Redesigning a small helical binder, one step at a time

The target here is a transcriptional regulator from Gammaproteobacteria, and the sequence shown may be only one domain of it.

Target sequence: MTQSVQQQRISKALKKVWKGLTVQQRGEAATAAGTSVEYLRQVLACGRSPGAPMAKSIEKALGGQVTRQQLRPDIFDGDFEPAAPKAQAKEGAK

The binder is a minibinder of 85 residues, built from helices.

Starting design: SEELEAMDERDRRMLGYDIDYLADLTNALIAHIKAGEASEETRRYYIRLFRNVLMNIYRILARNGMERLFIRILRAWLRRLRRAA

Predicted structure:
């Protein structure tokens, strides 16, 4: 089955985010999303589509570096532009 | 190679992903070892990751009749880890 051009662009962007994470960051992201690191790899690097709730959880876990719109464009309408990588800060201070 | 070209296209793609992942994990662990940062907890975590990716590689190669290639991959991987220790 041939992927669409948009699907190919999304897949490349997701894999780039995955390759930019350290092994520790990948483990932390998987835990934050409530999934395993292998499942997260399948989604980000190997083209697996998550369900809608998991897409939201992955977006949150990675600080918007991937978006639910990239992960499930059939479900979520909107801009595919991911957020810039977030600098680590004292986000829990409040 | 001609054996890799004979594989089903999906299997060849998934094998490529898994071989890349094995290399990625091996490089990361070796970097921890060289930096003196390979605690017992870290080693146990990498062992789980290696077991999973090696099993995936084995399953793909075995269903394609390429178990000898898996043994070569495993031996090369073990040699690389031994040299880094």
């Amino acid at each position: 089955m041939t992927q669409s051009v948009q699907q190919q662009r999304i897949s490349k962007a997701l894999k780039k985010v995955w390759k930019g994470l350290t092994v520790q960051q990948r483990g932390e992201a998987a835990t934050a999303a409530g999934t395993s690191v292998e499942y997260l790899r399948q989604v980000l690097a190997c083209g697996r589509s998550p369900g809608a709730p998991m897409a939201k959880s992955i977006e949150k876990a990675l600080g918007g570096q991937v978006t639910r719109q990239q992960l499930r464009p059939d479900i979520f309408d909107g801009d595919f532009e991911p957020a810039a990588p977030k600098a680590q800060a004292k986000e829990g201070a409040k | 190679s001609e054996e890799l070209e004979a594989m089903d296209e999906r299997d060849r793609r998934m094998l490529g992903y898994d071989i890349d992942y094995l290399a990625d994990l091996t490089n990361a662990l070796i970097a921890h070892i060289k930096a003196g940062e390979a605690s017992e907890e870290t080693r146990r975590y990498y062992i789980r990751l290696f077991r999973n990716v090696l099993m995936n590689i084995y399953r793909i190669l075995a269903r394609n009749g390429m178990e000898r290639l898996f043994i070569r991959i495993l031996r090369a991987w073990l040699r690389r880890l031994r040299r880094a220790a």

No laboratory measurements lie behind this account: the structures and the binding outcomes are all computed predictions.

In the starting model, the binder's second and third helices face the target. On helix 2, Tyr17 packs against the target's Cys46, Asp18 forms a salt bridge with Arg41, Tyr21 lies against Arg41, and Asp24 pairs with Arg26. On helix 3, Tyr45 and Tyr46 both pack on Val23. The target's side is mostly helical, mixing positive charges with small greasy patches. Each step below changes the incumbent, meaning the best design so far, and a mutation is kept only if the result is predicted to be better.

The first step is Tyr46Trp, on the binder's helix 3. Tyr46 packs against the target's Val23. With Tyr46Trp in place, the binder is predicted to match the incumbent, which stays as it is. Trp46 still packs on Val23, plausibly because one large aromatic ring can stand in for another here.

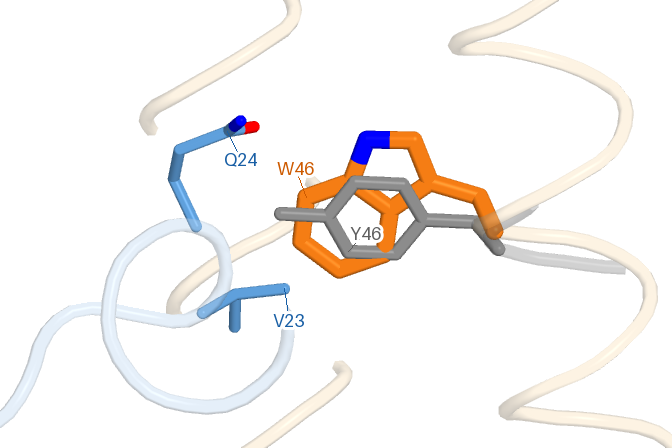
Close-up of Tyr46Trp, with the old side chain in gray, the new one in orange and the target's Val23 and Gln24 in blue. In every panel, a dashed line is a polar contact in that particular model; the description keeps to bonds found in a majority of the models.

The next step tries Tyr46Lys, again replacing the ring that covers Val23. According to the structural model, Tyr46Lys greatly decreases binding to the target, so Tyr46 remains. The model can't place the variant with confidence, so no new contacts can be read. A charged side chain is probably a poor partner for greasy Val23.

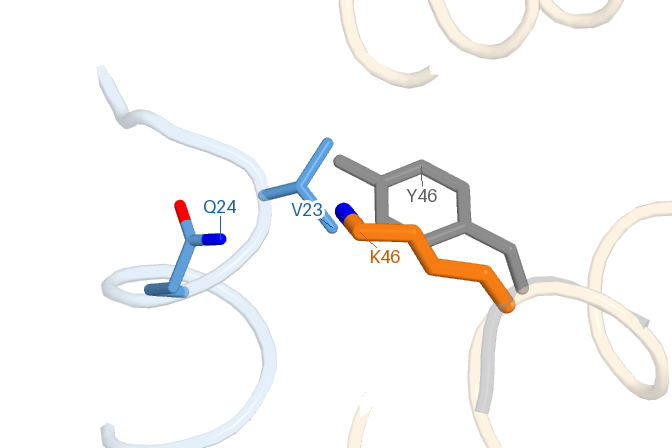
Close-up of Tyr46Lys, laid onto the earlier design's pose, with the target's Val23 and Gln24.

Now two mutations arrive together: Ala28Ser on helix 2 and Tyr46Asp on helix 3. Ala28 only grazes the target's Val23, while Tyr46 packs firmly on it. With this pair, the binder is predicted to grip the target far worse, and the incumbent is unchanged. The complex loses its reliable placement. Swapping an aromatic ring for a charge may be part of the reason, but the two mutations were not separated.

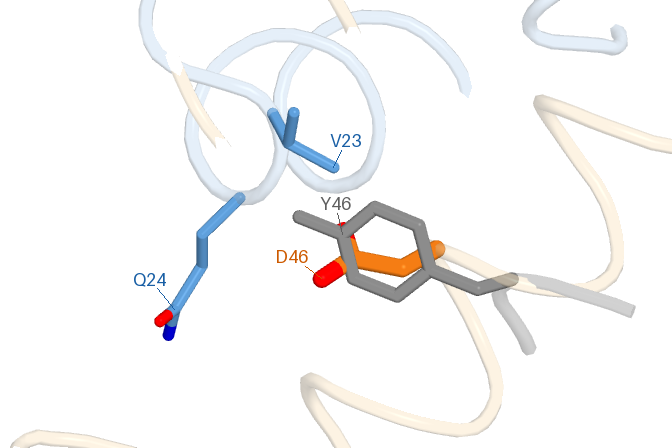
Close-up of Tyr46Asp beside the target's Val23 and Gln24.

Leu49Phe sits one helical turn further along helix 3 from Tyr45 and Tyr46. Leu49 makes only slight contact with the target's Val23. Per the model, Leu49Phe probably impairs recognition of the target, and Leu49 stays. Yet Phe49 packs on both Val23 and Val37, more contact than before. The contacts don't explain the loss; they show that touching more of the target is no guarantee of a better prediction.

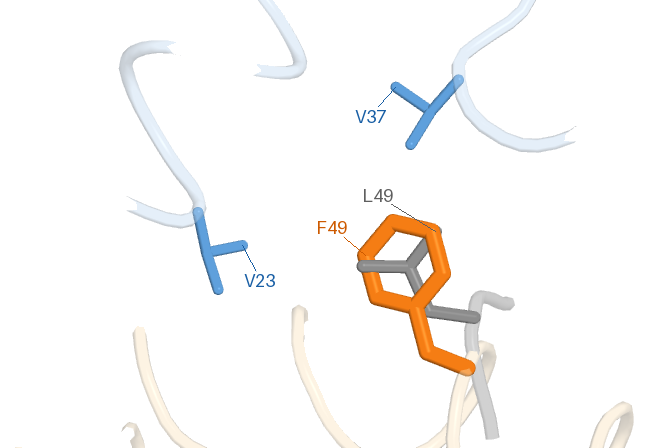
Close-up of Leu49Phe near the target's Val23 and Val37.

Tyr45Trp changes the neighbor of Tyr46, which also packs on the target's Val23. The interaction made by the Tyr45Trp variant is predicted to lose a great deal of strength against the incumbent, so Tyr45 is retained. No trustworthy arrangement emerges for Trp45. Its larger ring system may not fit here, although position 46 accepts the same exchange.

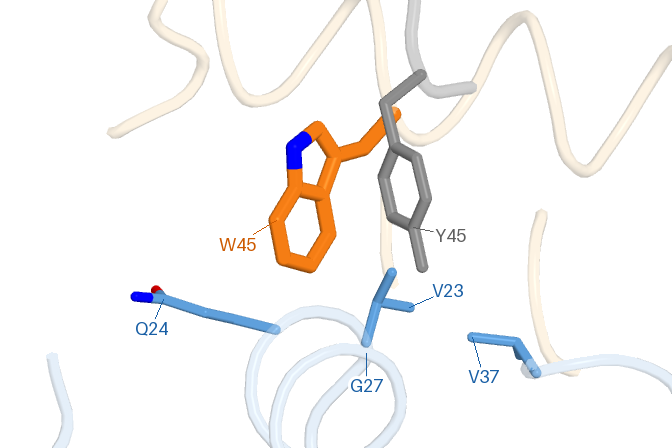
Close-up of Tyr45Trp with the target's Val23, Gln24, Gly27 and Val37.

Another pair follows on helix 2: Met14Gln and Tyr17Ala. Met14 lightly touches the target's Cys46, and Tyr17 packs against it. With Met14Gln and Tyr17Ala in place, the binder is predicted to fall far short of the incumbent, and both changes are dropped. The variant's pose is too uncertain to interpret. Together the mutations remove greasy and aromatic surface near Cys46, a likely cost, though neither can be blamed alone.

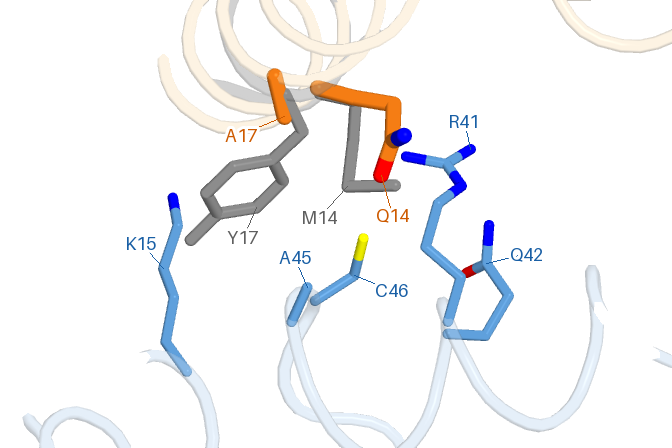
Close-up of Tyr17Ala and Met14Gln, laid onto the earlier design's pose, with the target's Lys15, Arg41, Gln42, Ala45 and Cys46.

Tyr17His comes next, paired with Leu49Tyr. Tyr17 packs on the target's Cys46, and Leu49 skims Val23. According to the structural model, the pair sharply decreases binding to the target, and the incumbent holds. Neither new side chain has a dependable position. Both replacements are more polar than what they replace, which may matter, but their effects can't be told apart.

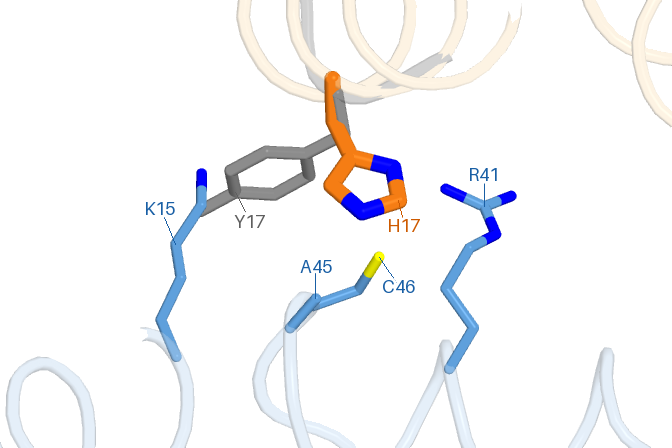
Close-up of Tyr17His, laid onto the earlier design's pose, with the target's Lys15, Arg41, Ala45 and Cys46.

Asp24Glu is a small change on helix 2. Asp24 forms a salt bridge with the target's Arg26. With Asp24Glu, this binder is predicted to grip the target better, and it becomes the new incumbent. Glu24 keeps the bridge to Arg26 and adds one to Lys19. The negative charge is the same, but the side chain is longer, which probably helps it serve both partners.

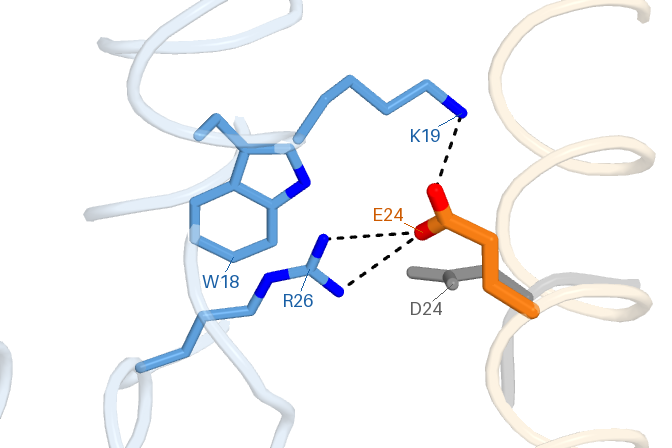
Close-up of Asp24Glu with the target's Trp18, Lys19 and Arg26.

Glu24Tyr then changes that same position, where Glu24 now pairs with the target's Lys19 and Arg26. Per the model, Glu24Tyr probably impairs recognition of the target severely, and Glu24 is kept. Tyr24 cannot be placed reliably. An uncharged ring can't replace the salt bridges, which is the likeliest reason.

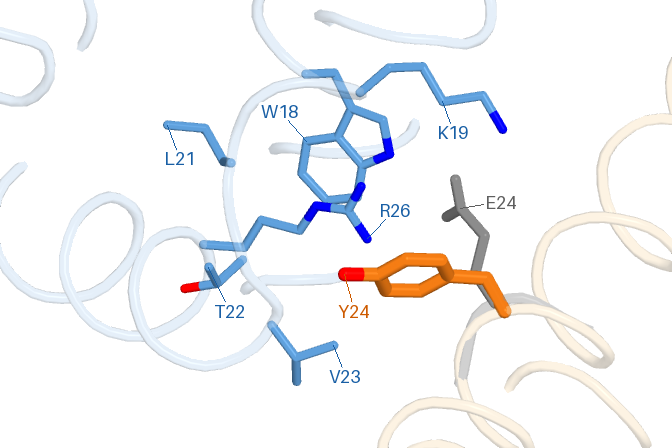
Close-up of Glu24Tyr, laid onto the earlier design's pose, with the target's Trp18, Lys19, Leu21, Thr22, Val23 and Arg26.

Glu24Gln is a subtler test of the same salt bridges to Lys19 and Arg26, because glutamine is nearly the size of glutamate but carries no charge. The interaction made by the Glu24Gln variant is predicted to lose much of its strength against the incumbent, and Glu24 stays. Again the model offers no firm pose. Since size barely changes, the missing charge is the natural suspect.

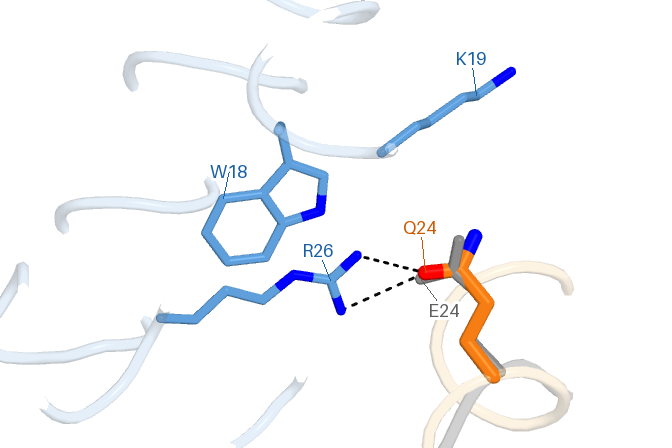
Close-up of Glu24Gln with the target's Trp18, Lys19 and Arg26.

Met14Phe returns to the start of the helix 2 contact surface. In the incumbent, Met14 packs on the target's Cys46. With Met14Phe in place, the binder is predicted to match the incumbent, and Met14 is retained. Phe14 makes only a light contact with Cys46. Both side chains are greasy, which may be enough at this spot.

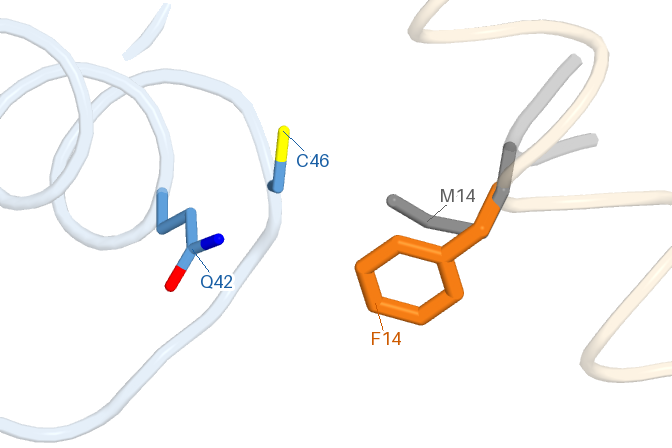
Close-up of Met14Phe near the target's Gln42 and Cys46.

Asp18Tyr alters the other acidic anchor on helix 2, where Asp18 forms a salt bridge with the target's Arg41. According to the structural model, Asp18Tyr decreases binding to the target by a wide margin, so Asp18 remains. Where Tyr18 would settle is unclear. The simplest inference is that Arg41 loses its oppositely charged partner.

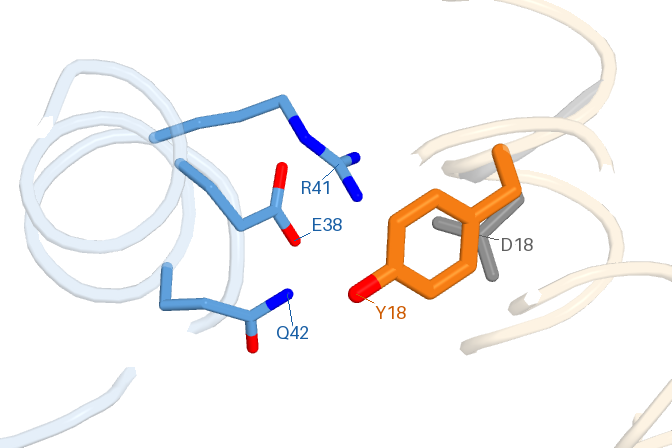
Close-up of Asp18Tyr, laid onto the earlier design's pose, with the target's Glu38, Arg41 and Gln42.

Asp20Trp lies on the same helix, but Asp20 has no steady contact with the target. With Asp20Trp, this binder is predicted to grip the target far worse, and the mutation is discarded. The model yields no settled pose, and the contacts offer no explanation, since there was none to lose. A bulky ring in place of a small charged group could still disturb the surroundings.

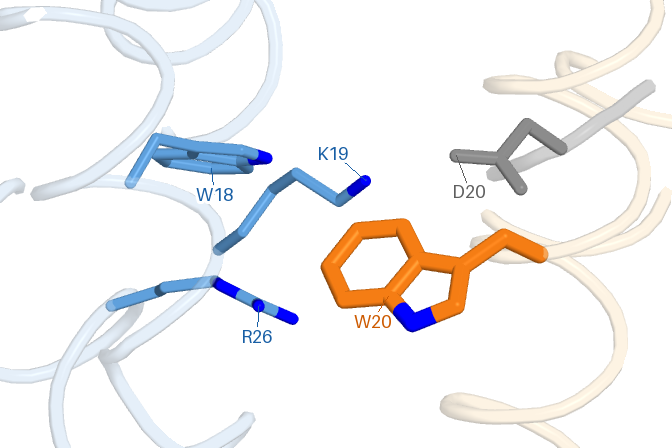
Close-up of Asp20Trp with the target's Trp18, Lys19 and Arg26.

Glu24Ala trims the side chain that bridges to the target's Lys19 and Arg26. Per the model, Glu24Ala probably impairs recognition of the target heavily, and Glu24 stays once more. The variant has no convincing placement. Alanine has neither the charge nor the length to make these salt bridges, a likely cause of the loss.

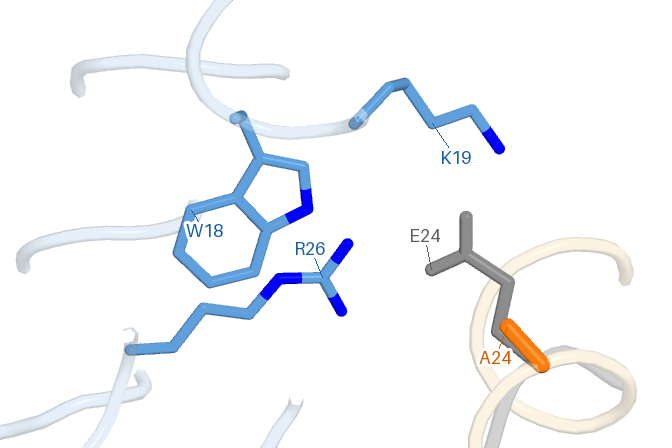
Close-up of Glu24Ala, laid onto the earlier design's pose, with the target's Trp18, Lys19 and Arg26.

Asn56Met moves to the far part of helix 3, where Asn56 hydrogen-bonds to the target's Glu38. The interaction made by the Asn56Met variant is predicted to gain strength over the incumbent, and the mutation is carried forward. Met56 itself only brushes Arg41 and Gln42. Elsewhere, though, Asn52 now packs on Glu38 and hydrogen-bonds to it, and the backbone of Tyr17 hydrogen-bonds to Arg41. These gains may outweigh the lost bond.

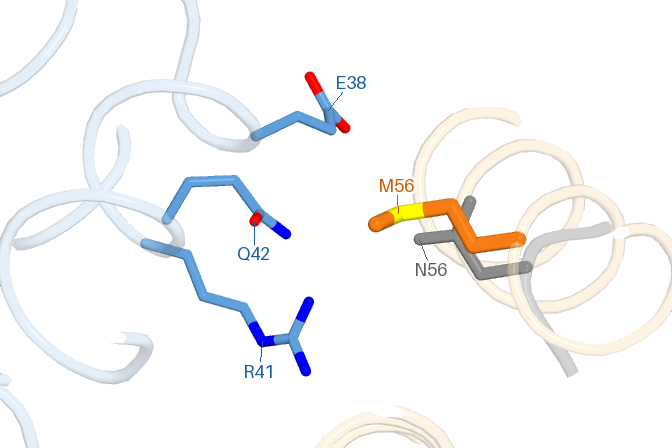
Close-up of Asn56Met with the target's Glu38, Arg41 and Gln42.

Glu9Asn sits near the beginning of helix 2, where Glu9 makes no lasting contact with the target. With Glu9Asn in place, the binder is predicted to perform on a par with the incumbent, which doesn't change. Asn9 makes no steady contact either, which fits a position at the margin of the interface.

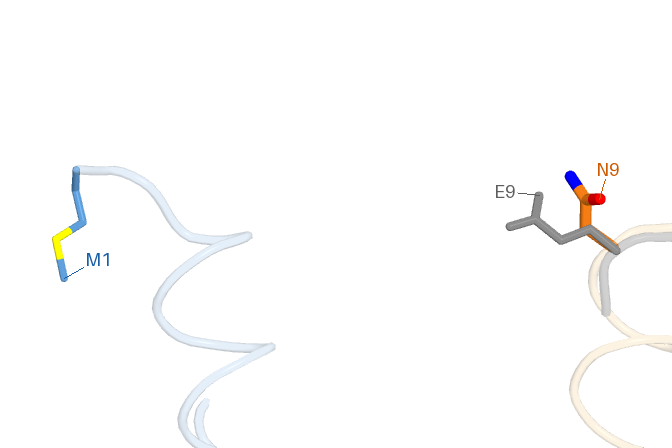
Close-up of Glu9Asn near the target's Met1.

Glu9Ala now appears together with Leu25Phe. Glu9 has no steady partner, whereas Leu25, also on helix 2, packs on the target's Val23. According to the structural model, the pair strongly decreases binding to the target, and both are set aside. No clear pose results. The larger Phe25 may crowd the area around Val23, but Glu9Ala was not tested alone, so the cause stays open.

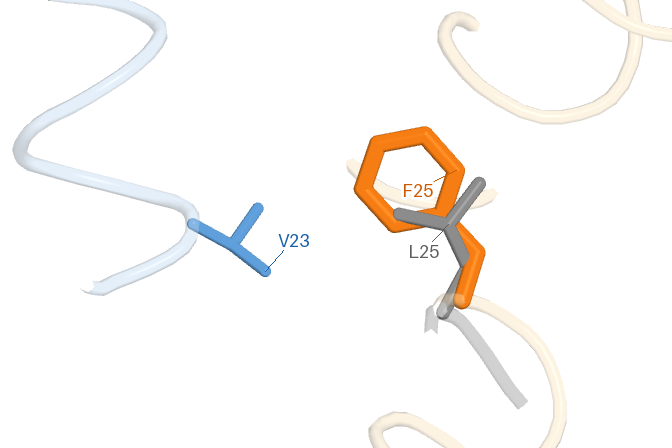
Close-up of Leu25Phe beside the target's Val23.

Glu9Ile is joined by Asn52His on helix 3. Glu9 is again without a steady contact, while Asn52 packs on the target's Glu38 and hydrogen-bonds to it. With these two mutations, the binder is predicted to grip the target worse, and the incumbent survives. His52 still packs on Glu38 but loses the hydrogen bond, and the Tyr17 backbone loses its bond to Arg41. Asp20 and Glu24 form salt bridges with Lys19, and Met56 packs on Glu38, yet these evidently don't compensate. The lost hydrogen bonds may explain the drop, with no way to apportion it between the mutations.

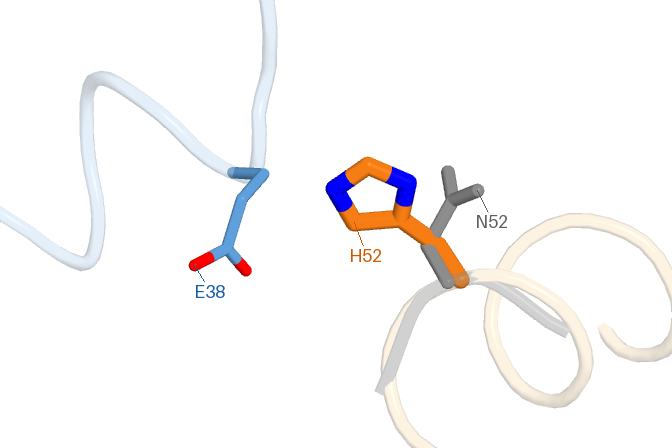
Close-up of Asn52His with the target's Glu38.

The last step combines Tyr17Leu and His32Lys, both on helix 2. Tyr17 packs on the target's Cys46, and its backbone hydrogen-bonds to Arg41; His32 has no steady contact. Per the model, the pair probably enhances recognition of the target, and both mutations are adopted. Leu17 keeps both of Tyr17's contacts, and Lys32 still touches nothing steadily. A greasy leucine suits the Cys46 patch, but the contacts don't show where the improvement comes from, and the two mutations remain unseparated.

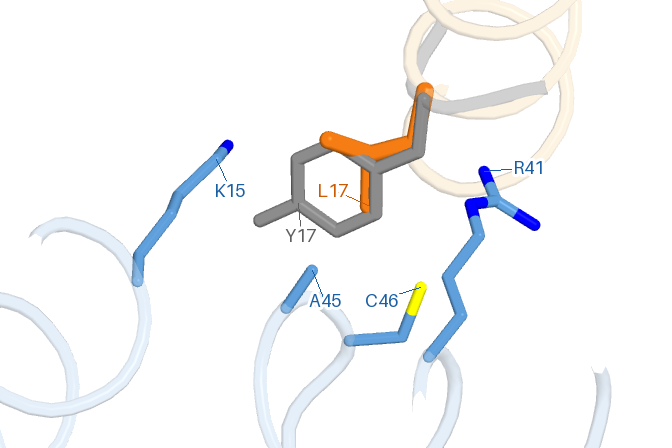
Close-up of Tyr17Leu with the target's Lys15, Arg41, Ala45 and Cys46.

This last variant is the best design overall, predicted to bind far better than the start. It carries Asp24Glu, Asn56Met, Tyr17Leu and His32Lys.

Final design: SEELEAMDERDRRMLGLDIDYLAELTNALIAKIKAGEASEETRRYYIRLFRNVLMMIYRILARNGMERLFIRILRAWLRRLRRAA

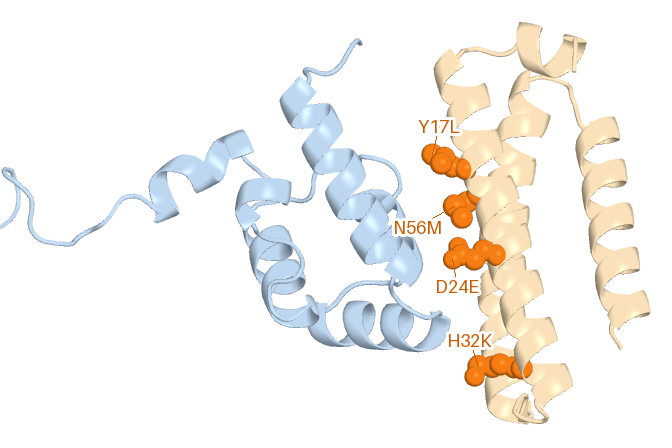
The whole final complex, with the target in pale blue, the binder in pale orange and the side chains that differ from the start as orange spheres.

What does this target want from a binder? The predictions favor acidic side chains on helix 2 facing the target's basic residues. Position 18 favors aspartate, opposite Arg41. Position 24 favors glutamate over aspartate, near Arg26 and Lys19, and each uncharged replacement tried there is predicted to be far worse.

Around the target's Val23, the predictions favor an aromatic side chain at position 46, either tyrosine or tryptophan, and tyrosine rather than tryptophan at 45. Leucine looks preferable to phenylalanine at 49. Leucine at 25 also packs on Val23, though its only replacement came with a second mutation. Near Cys46, position 14 accepts methionine or phenylalanine, and leucine at 17 belongs to the best design, with its own share of the gain unknown. Toward Glu38, asparagine at 52 offers a hydrogen bond, and methionine at 56 is favored over asparagine.

The predictions advise against removing the charge at 18 or 24, putting lysine at 46, or placing tryptophan at 20, even though Asp20 lacked a steady contact when that change was tried. Other warnings are weaker, because the mutations came in pairs: aspartate at 46, glutamine at 14, and alanine or histidine at 17. New contact alone is not a reliable guide, as Leu49Phe shows.